# Fitting a nanobody to a DUF3828 protein

How can one binder cover aromatic and aliphatic side chains while also satisfying the acids, amides and backbone groups among them? Burying nonpolar surface is favorable, but a polar group stripped of water needs a new partner. This site on a DUF3828 domain-containing protein from Hymenobacter poses both problems.

Target sequence: MLVSCACTHSASEETTASGAERPVPAHTTTDTAATPVAVVQQFLRWYAPQADELNQLPLVPAAYSEDSTDIYAVDLEAVDSYLTTLRSSGYVSAAYAAARRAEYQQWADTLRLHPQYDGPPAGFDYDPIIFSQDAEELTELLRATPHLQHHTTDSAQVVLPQPSHAQMPRTGLAFGLSRHTGHWQIDKIWPVFTD

Starting nanobody: EVQLVESGGGLVEAGGSLRLSCVASGLTYIPYSMAWFRQVPGQEREFVSHISADGDDTYYADSVKGRFTISRDNAKNAMYLQMNELKPDDTAVYYCAAIRTFPFGSSPRGEPDFWGQGTQVTVSS

Predicted starting complex, target first:
Amino acid sequence: MLVSCACTHSASEETTASGAERPVPAHTTTDTAATPVAVVQQFLRWYAPQADELNQLPLVPAAYSEDSTDIYAVDLEAVDSYLTTLRSSGYVSAAYAAARRAEYQQWADTLRLHPQYDGPPAGFDYDPIIFSQDAEELTELLRATPHLQHHTTDSAQVVLPQPSHAQMPRTGLAFGLSRHTGHWQIDKIWPVFTD
Amino acid sequence: EVQLVESGGGLVEAGGSLRLSCVASGLTYIPYSMAWFRQVPGQEREFVSHISADGDDTYYADSVKGRFTISRDNAKNAMYLQMNELKPDDTAVYYCAAIRTFPFGSSPRGEPDFWGQGTQVTVSS
Repeated sequence: MLVSCACTHSASEETTASGAERPVPAHTTTDTAATPVAVVQQFLRWYAPQADELNQLPLVPAAYSEDSTDIYAVDLEAVDSYLTTLRSSGYVSAAYAAARRAEYQQWADTLRLHPQYDGPPAGFDYDPIIFSQDAEELTELLRATPHLQHHTTDSAQVVLPQPSHAQMPRTGLAFGLSRHTGHWQIDKIWPVFTD
Repeated sequence: EVQLVESGGGLVEAGGSLRLSCVASGLTYIPYSMAWFRQVPGQEREFVSHISADGDDTYYADSVKGRFTISRDNAKNAMYLQMNELKPDDTAVYYCAAIRTFPFGSSPRGEPDFWGQGTQVTVSS
């Protein structure tokens, strides 16, 4: 019969949780609702209002040579500040920042060996988060239906469709994510072709 | 001044193979992904295949997937298209294209910046 303990209600009183371990603001367990898809969407919503300001940062400013000619060089201190700002969102990982820093370092080395004099170097006149010169594409990405793929316990890829181009196949913006301590973060962003 | 020159086209019987080459000159230190397109007179150019600047990522139109293989040799500034199991429907002028990438060789994004003059492939039945 029912030597029952319907009194399991008392189980709701979990005393140990009272500040025993640590604040888990990043733990905000609501973050259990922060799926890989949600993280990508939240990152873009965080990014959108400041995208123009971030894209105007002089990461590759004109600089003077000893010949008093204007040449373009990567300002790595500005790059570090830019990446710190992206990291402050909580949505992109240290791995993302390290990979981007290495890419800017390679460009710094490349521009030193092959100086450019005619305005901003090609490859730095695009939004490096969404891989586009068209600011309105960010609006479309925010509305896009995400496609989750390659999803494991600790790894995921999310793809957002991008607008069509006349001659090229349709692309999507891919986000590679990993999970650490219960939280998904973006490790890489790159365009891919989609079917 | 980037120039793309295709070669390796010709006449081949159905079921045969051809290997196209595209040699680039004047490419800057800005990375480019590369692609093959084809065109039949009176039709729009059709995408065939794409390869990333570093050569690690490839993509194929459904009509050629499994039969064509794109590759590149960056030391030679060259891209290749190995075309196997050719069909009469593959008859076209094949064009090489280069696409600027961002910020370091990782992307197919954008319209082609440069085009070659084309090489004719004819597949007889």

All structures and binding effects here come from computational prediction, with none measured in a laboratory. Residues are numbered sequentially along each chain, without an antibody numbering scheme. Each mutant is compared with the parent sequence, meaning the best design so far, and substitutions are carried forward only where stated.

## CDR3 and its neighbors at the interface

Briefly, what does Pro103→Asn in the binder's CDR3 loop do to binding? It improves predicted binding and is carried forward. Proline offers a backbone hydrogen bond to target Trp107, whereas asparagine rests against the target's helical Glu103 and hydrogen-bonds to it. An amide donor plausibly suits this acidic neighbor. Binder Arg100 also gains a salt bridge to target Asp125, and binder Asp62 no longer sits near the like charge of target Asp195.

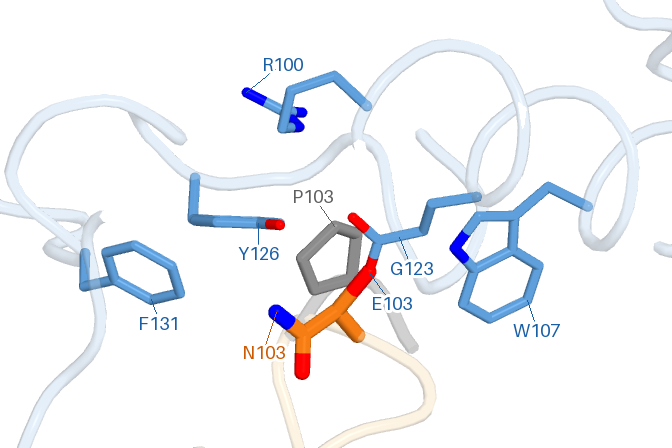
Pro103→Asn, with the old side chain gray, the new one orange, and target residues including Glu103 and Trp107 blue. Dashes in these pictures mark polar contacts in a single prediction; the description keeps to bonds found in a majority of the models.

Is Asn103→Pro/Glu111→Gly expected to keep, gain or lose binding? It is likely to lose a great deal. The binder adopts a different pose, with proline against target Trp107 and Phe124 and the bond to target Glu103 gone. Binder position 111 makes only glancing contact before and after. Undoing the asparagine probably explains part of the loss, and glycine may loosen the loop.

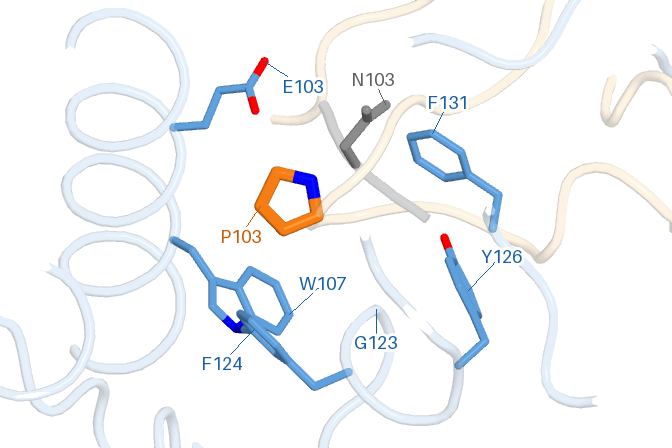
Asn103→Pro near target Glu103, Trp107 and Phe124.

How does Tyr59→Val/Phe102→Ile look for binding? Very poor, with predicted binding deteriorating sharply. In the parent sequence, framework Tyr59 covers target Pro169 and Phe193 and bonds to the backbone of target Asp195, while CDR3 Phe102 nestles among target Tyr126, Phe131, Ser132 and Gln133. The mutant cannot be placed reliably. Smaller branched side chains may be poor substitutes for these rings, though their separate effects are unknown.

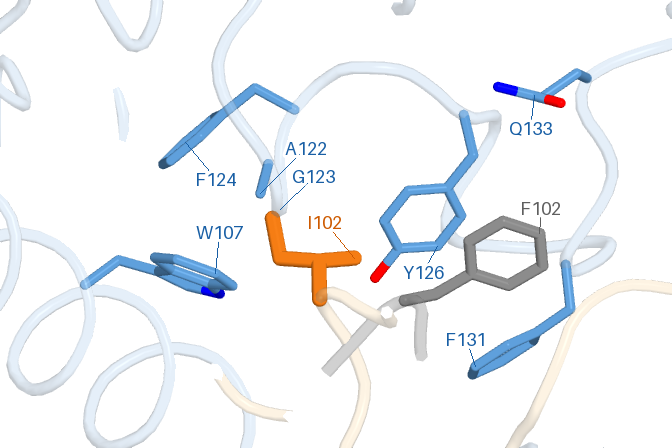
Phe102→Ile laid onto the parent's pose, near target Tyr126, Phe131 and Gln133.

What is the verdict on Phe102→Trp/Ser107→Phe/Arg109→Phe: tighter, looser or the same? Looser, by prediction. Tryptophan keeps the backbone bond to target Tyr126 but trades target Phe131, Ser132 and Gln133 for Gly123 and Phe124. Binder Phe107 reaches target Pro191 and Phe193, and binder Phe109 meets target Tyr126 and Phe131, where both original residues made only faint contacts. The added rings may compete for the same surface.

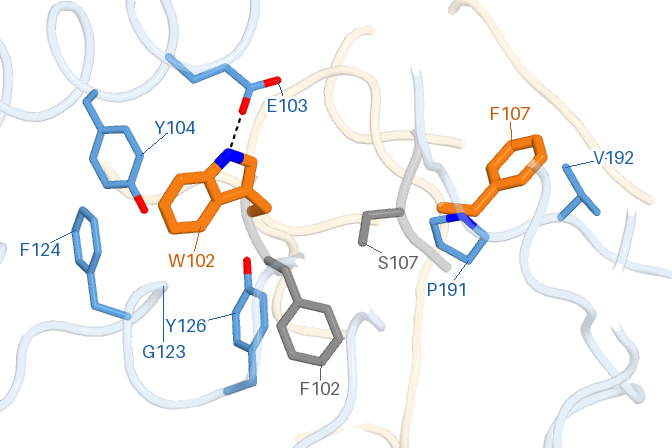
Phe102→Trp/Ser107→Phe near target Gly123, Phe124, Tyr126 and Pro191.

## CDR1, CDR3 and the target helix

In short, how does Tyr29→Ser/Pro112→Thr affect binding? It greatly impairs predicted binding. CDR1 Tyr29 lies against target Thr110 and His114, which serine only grazes, and threonine loses the proline's faint contact with target Gln167. The pose shifts, and binder Asn103 loses its bond to target Glu103. Either the missing ring or a less rigid CDR3 could be responsible.

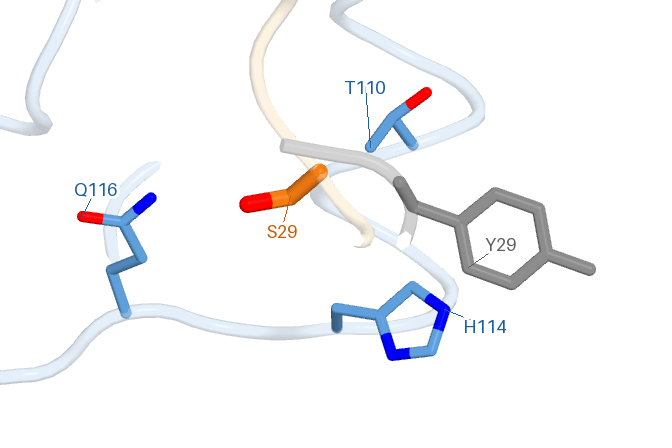
Tyr29→Ser beside target Thr110, His114 and Gln116.

Should Tyr29→Arg/Phe102→Val keep, gain or lose binding? It is expected to lose heavily. In a different pose, arginine merely brushes target His114 and valine scarcely reaches target Tyr126. Both original rings had lain firmly against the target, so the mutant plausibly loses support at the helix and the neighboring loop together.

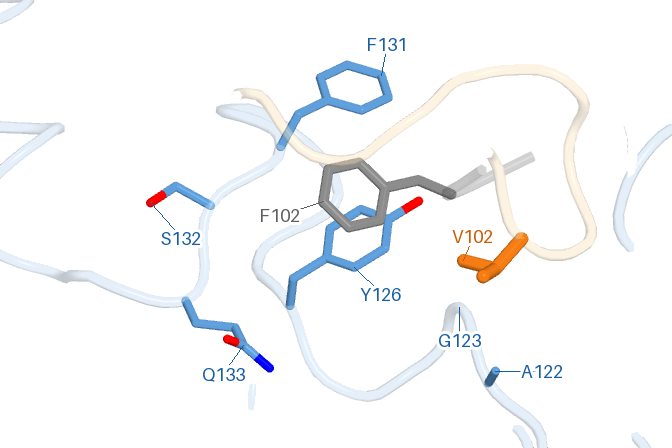
Phe102→Val near target Tyr126, Phe131, Ser132 and Gln133.

What is the outlook for Phe102→Glu/Phe104→Tyr? Very poor, as modelled binding falls steeply. Binder Glu102 leaves the aromatic patch and sits near target Glu103, where like charges probably repel. The pose shifts, and binder Tyr104 only skims target Trp107, whereas phenylalanine lay against both that residue and target Gln106. The acid is the likelier culprit, although it is not tested alone.

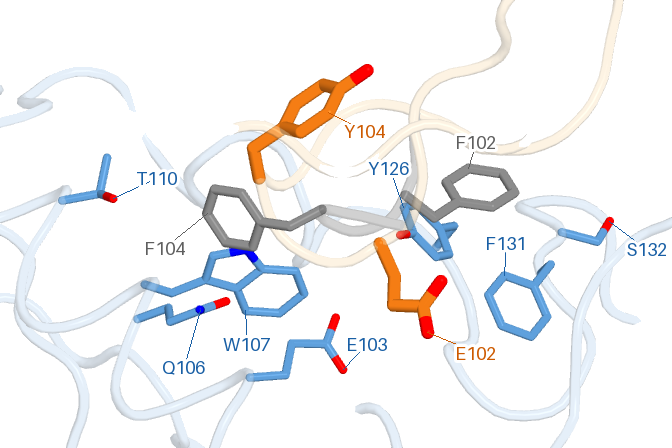
Phe102→Glu/Phe104→Tyr near target Glu103, Gln106, Trp107 and Tyr126.

Is binding tighter, looser or the same with His50→Arg/Asn103→Glu/Phe104→Gly? Far looser in the prediction, and no dependable pose emerges. The parent sequence sets CDR2 His50 against target Phe193, binder Asn103 against target Glu103, and binder Phe104 against target Gln106 and Trp107. Introducing a long cation, facing an acid with an acid and deleting a ring could each hurt.

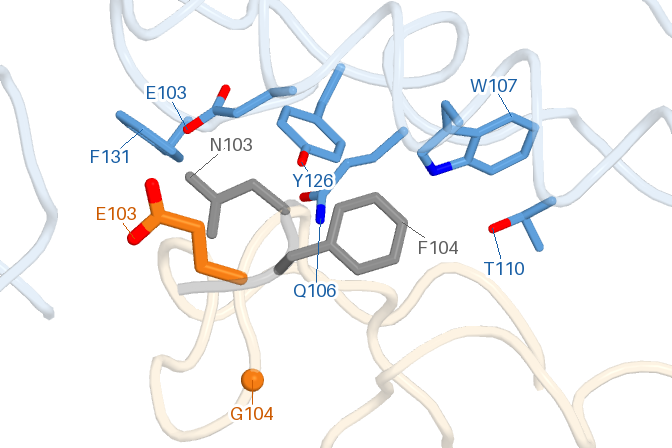
Asn103→Glu/Phe104→Gly laid onto the parent's pose, near target Glu103, Gln106 and Trp107.

## Aromatic contacts, target loops and the strand

Briefly, what does Phe102→Tyr/Phe104→Tyr/Glu111→Asp do? It improves predicted binding, and all three substitutions enter the parent sequence. Binder Tyr102 stays against target Tyr126 and Phe131, while binder Tyr104 keeps the helix contacts and adds a hydrogen bond to target Thr110. Where glutamate hardly engaged, binder Asp111 hydrogen-bonds to the backbone of target Ala166, Gln167 and Met168. The shorter acid seems to fit this loop better, though credit cannot be divided.

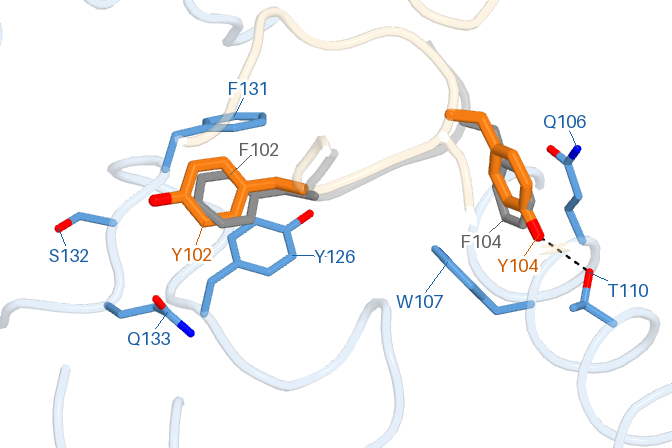
Phe102→Tyr/Phe104→Tyr near target Trp107, Thr110, Tyr126 and Phe131.

Would Tyr59→Leu be expected to keep, gain or lose binding? A large loss is likely. Leucine still touches target Pro169 and Phe193 but lacks the hydrogen bond to the backbone of target Asp195. The pose shifts, and binder Tyr104 comes away from target Gln106 and Trp107. This lone substitution suggests that the framework tyrosine helps orient the whole binder.

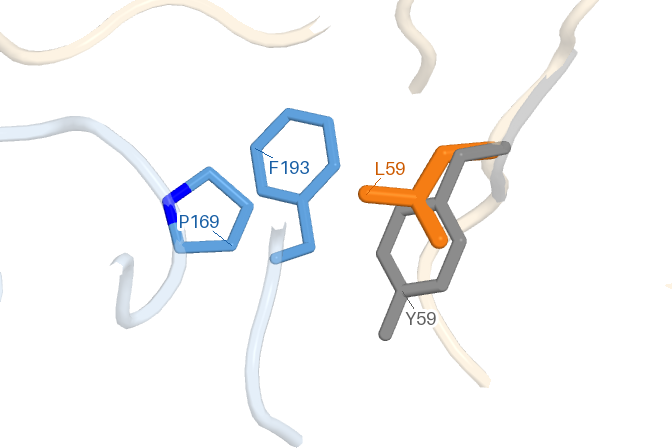
Tyr59→Leu near target Pro169 and Phe193, with the parent laid onto the new pose.

How does Tyr104→Arg look? Very poor, with a large drop in computed binding. Tyrosine lies against target Gln106 and Trp107 and bonds to target Thr110, whereas the arginine mutant has no trustworthy placement. Arginine can donate hydrogen bonds too, so what this stretch of helix misses is probably the neutral aromatic ring.

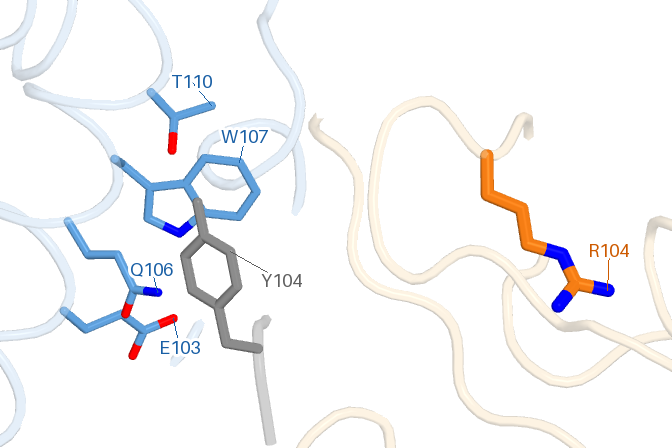
Tyr104→Arg laid onto the parent's pose, near target Gln106, Trp107 and Thr110.

What is the verdict on Tyr104→Phe/Ser107→Val? Tighter predicted binding, and the mutant becomes the parent sequence. Phenylalanine gives up the bond to target Thr110 but keeps target Gln106 and Trp107. Valine exchanges serine's bond to the backbone of target Pro191 for broader contact along the target strand, covering Pro191, Val192 and Phe193. Nonpolar coverage plausibly outweighs the lost bonds, and binder Tyr102 also gains contact with target Ser132 and Gln133.

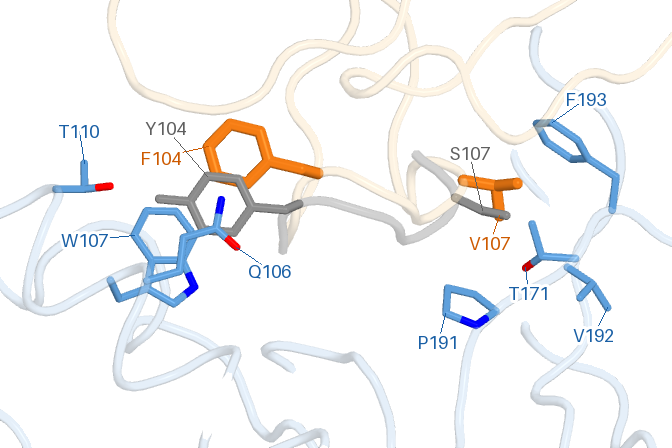
Tyr104→Phe/Ser107→Val near target Trp107, Pro191, Val192 and Phe193.

## Around the target's acidic residues and strand

In brief, how does Tyr59→Lys/Arg100→Tyr/Asp111→Tyr affect binding? It severely impairs predicted binding. Lysine retains target Pro169 and Phe193 and adds a salt bridge to target Asp195. However, binder Tyr100 loses the bridge to target Asp125, and binder Tyr111 loses the bonds to the backbone of target Gln167 and Met168. The new charge pair apparently cannot repay what is removed.

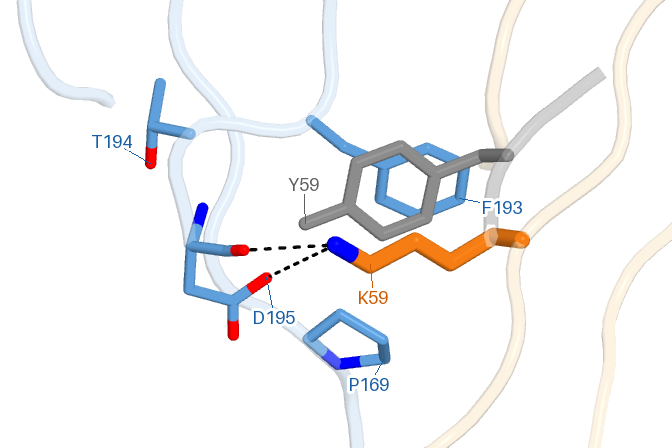
Tyr59→Lys near target Pro169, Phe193 and Asp195.

Is Tyr102→Phe/Arg109→Ser likely to keep, gain or lose binding? It is predicted to lose binding. Phenylalanine touches the same residues as tyrosine. Binder Arg109, however, forms a salt bridge with target Glu137, hydrogen-bonds with target Phe131 and His165, and leans on target Gln162, while serine only brushes His165. Losing the arginine's reach and charge is the more plausible cause.

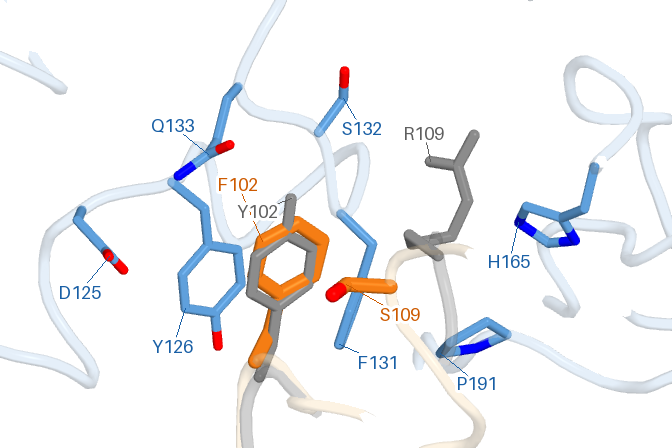
Tyr102→Phe/Arg109→Ser near target Tyr126, Phe131 and His165.

How does Asn103→Tyr look for binding? Poor, as predicted binding declines. The ring finds target Tyr126, Phe131 and Pro191 but forfeits the hydrogen bond to target Glu103. Neighboring binder Tyr102 loses target Phe131 and Ser132 while gaining other contacts. The new ring may displace its neighbor as well as abandon a polar partner.

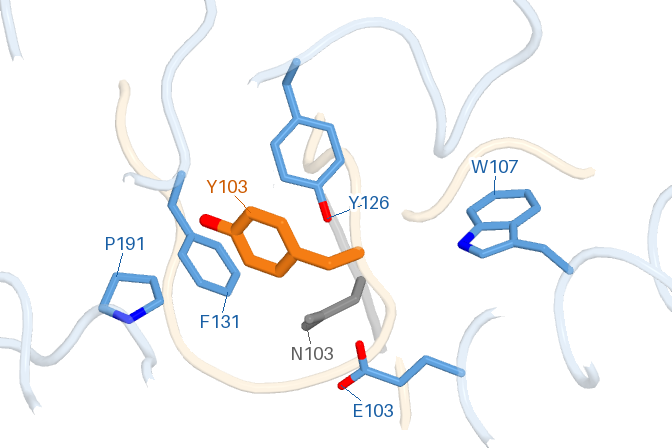
Asn103→Tyr near target Glu103, Tyr126, Phe131 and Pro191.

Does Tyr29→Ile/Val107→Phe leave binding tighter, looser or the same? Looser, as modelled. Phenylalanine keeps valine's strand contacts and adds target Thr171, but isoleucine loses target His114. Binder Ile30, Pro31 and Arg100 also lose their respective contacts with target Ala122, Trp107 and Asp125. CDR1 seems to disengage, whether through its missing ring or the extra bulk in CDR3.

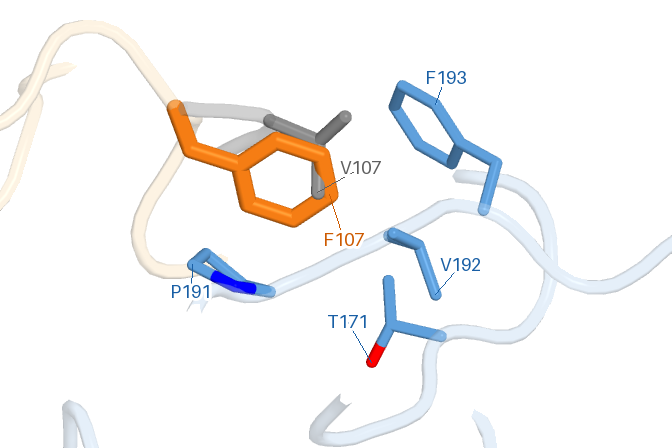
Val107→Phe near target Thr171, Pro191, Val192 and Phe193.

Briefly, what does Tyr59→Arg/Asn103→Thr/Ser106→Arg do? It greatly impairs predicted binding. Binder Arg59 keeps tyrosine's contacts and adds a salt bridge to target Asp195. Threonine trades the bond to target Glu103 for bonds to target Trp107, Gly123 and Tyr126, while binder Arg106 loses serine's contact with target Pro191. These mixed gains and losses do not readily explain so large a drop.

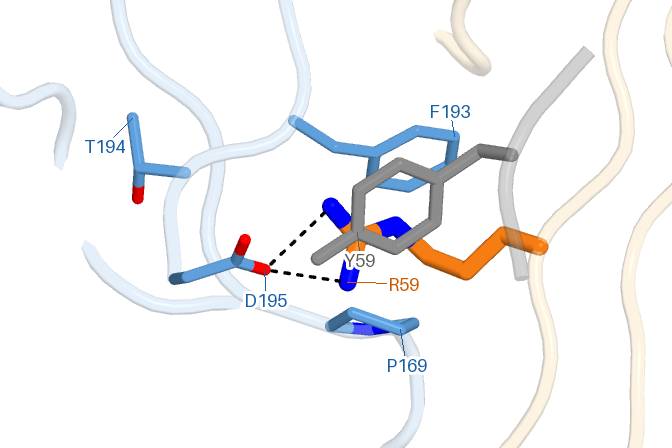
Tyr59→Arg near target Pro169, Phe193 and Asp195.

## The whole interface

The best design carries Phe102→Tyr/Pro103→Asn/Ser107→Val/Glu111→Asp, with binder position 104 back at its original phenylalanine. It is predicted to bind far better than the starting nanobody, and its interface is modelled with confidence.

Final sequence: EVQLVESGGGLVEAGGSLRLSCVASGLTYIPYSMAWFRQVPGQEREFVSHISADGDDTYYADSVKGRFTISRDNAKNAMYLQMNELKPDDTAVYYCAAIRTYNFGSVPRGDPDFWGQGTQVTVSS

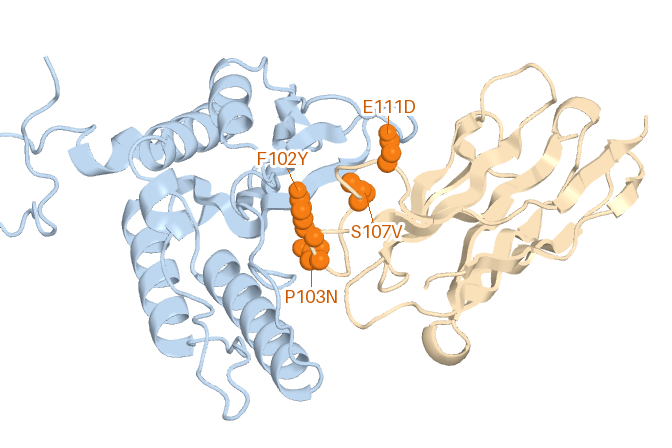
The final complex, with the target pale blue, the binder pale orange and side chains that differ from the start as orange spheres.

The predictions favor a CDR3 that interleaves nonpolar and polar contacts. Binder positions 102 and 104 suit phenylalanine or tyrosine, the first against target Tyr126 and Phe131 and the second against target Gln106 and Trp107. Between them, asparagine partners target Glu103, the only improvement isolated by a single substitution. On evidence from combined substitutions, the predictions also favor a compact Val107 on the target strand, a short acidic Asp111 against the target's loop backbone, and binder Arg100 and Arg109 facing target Asp125 and Glu137.

Outside CDR3, they favor keeping binder Tyr59 over target Pro169 and Phe193 and, less certainly, binder Tyr29 beside target His114. They disfavor replacing the interface tyrosines and phenylalanines with small, aliphatic or charged side chains, crowding more rings into CDR3, and placing an acid near target Glu103. New contacts are favored mainly when the established aromatic and polar partnerships survive alongside them.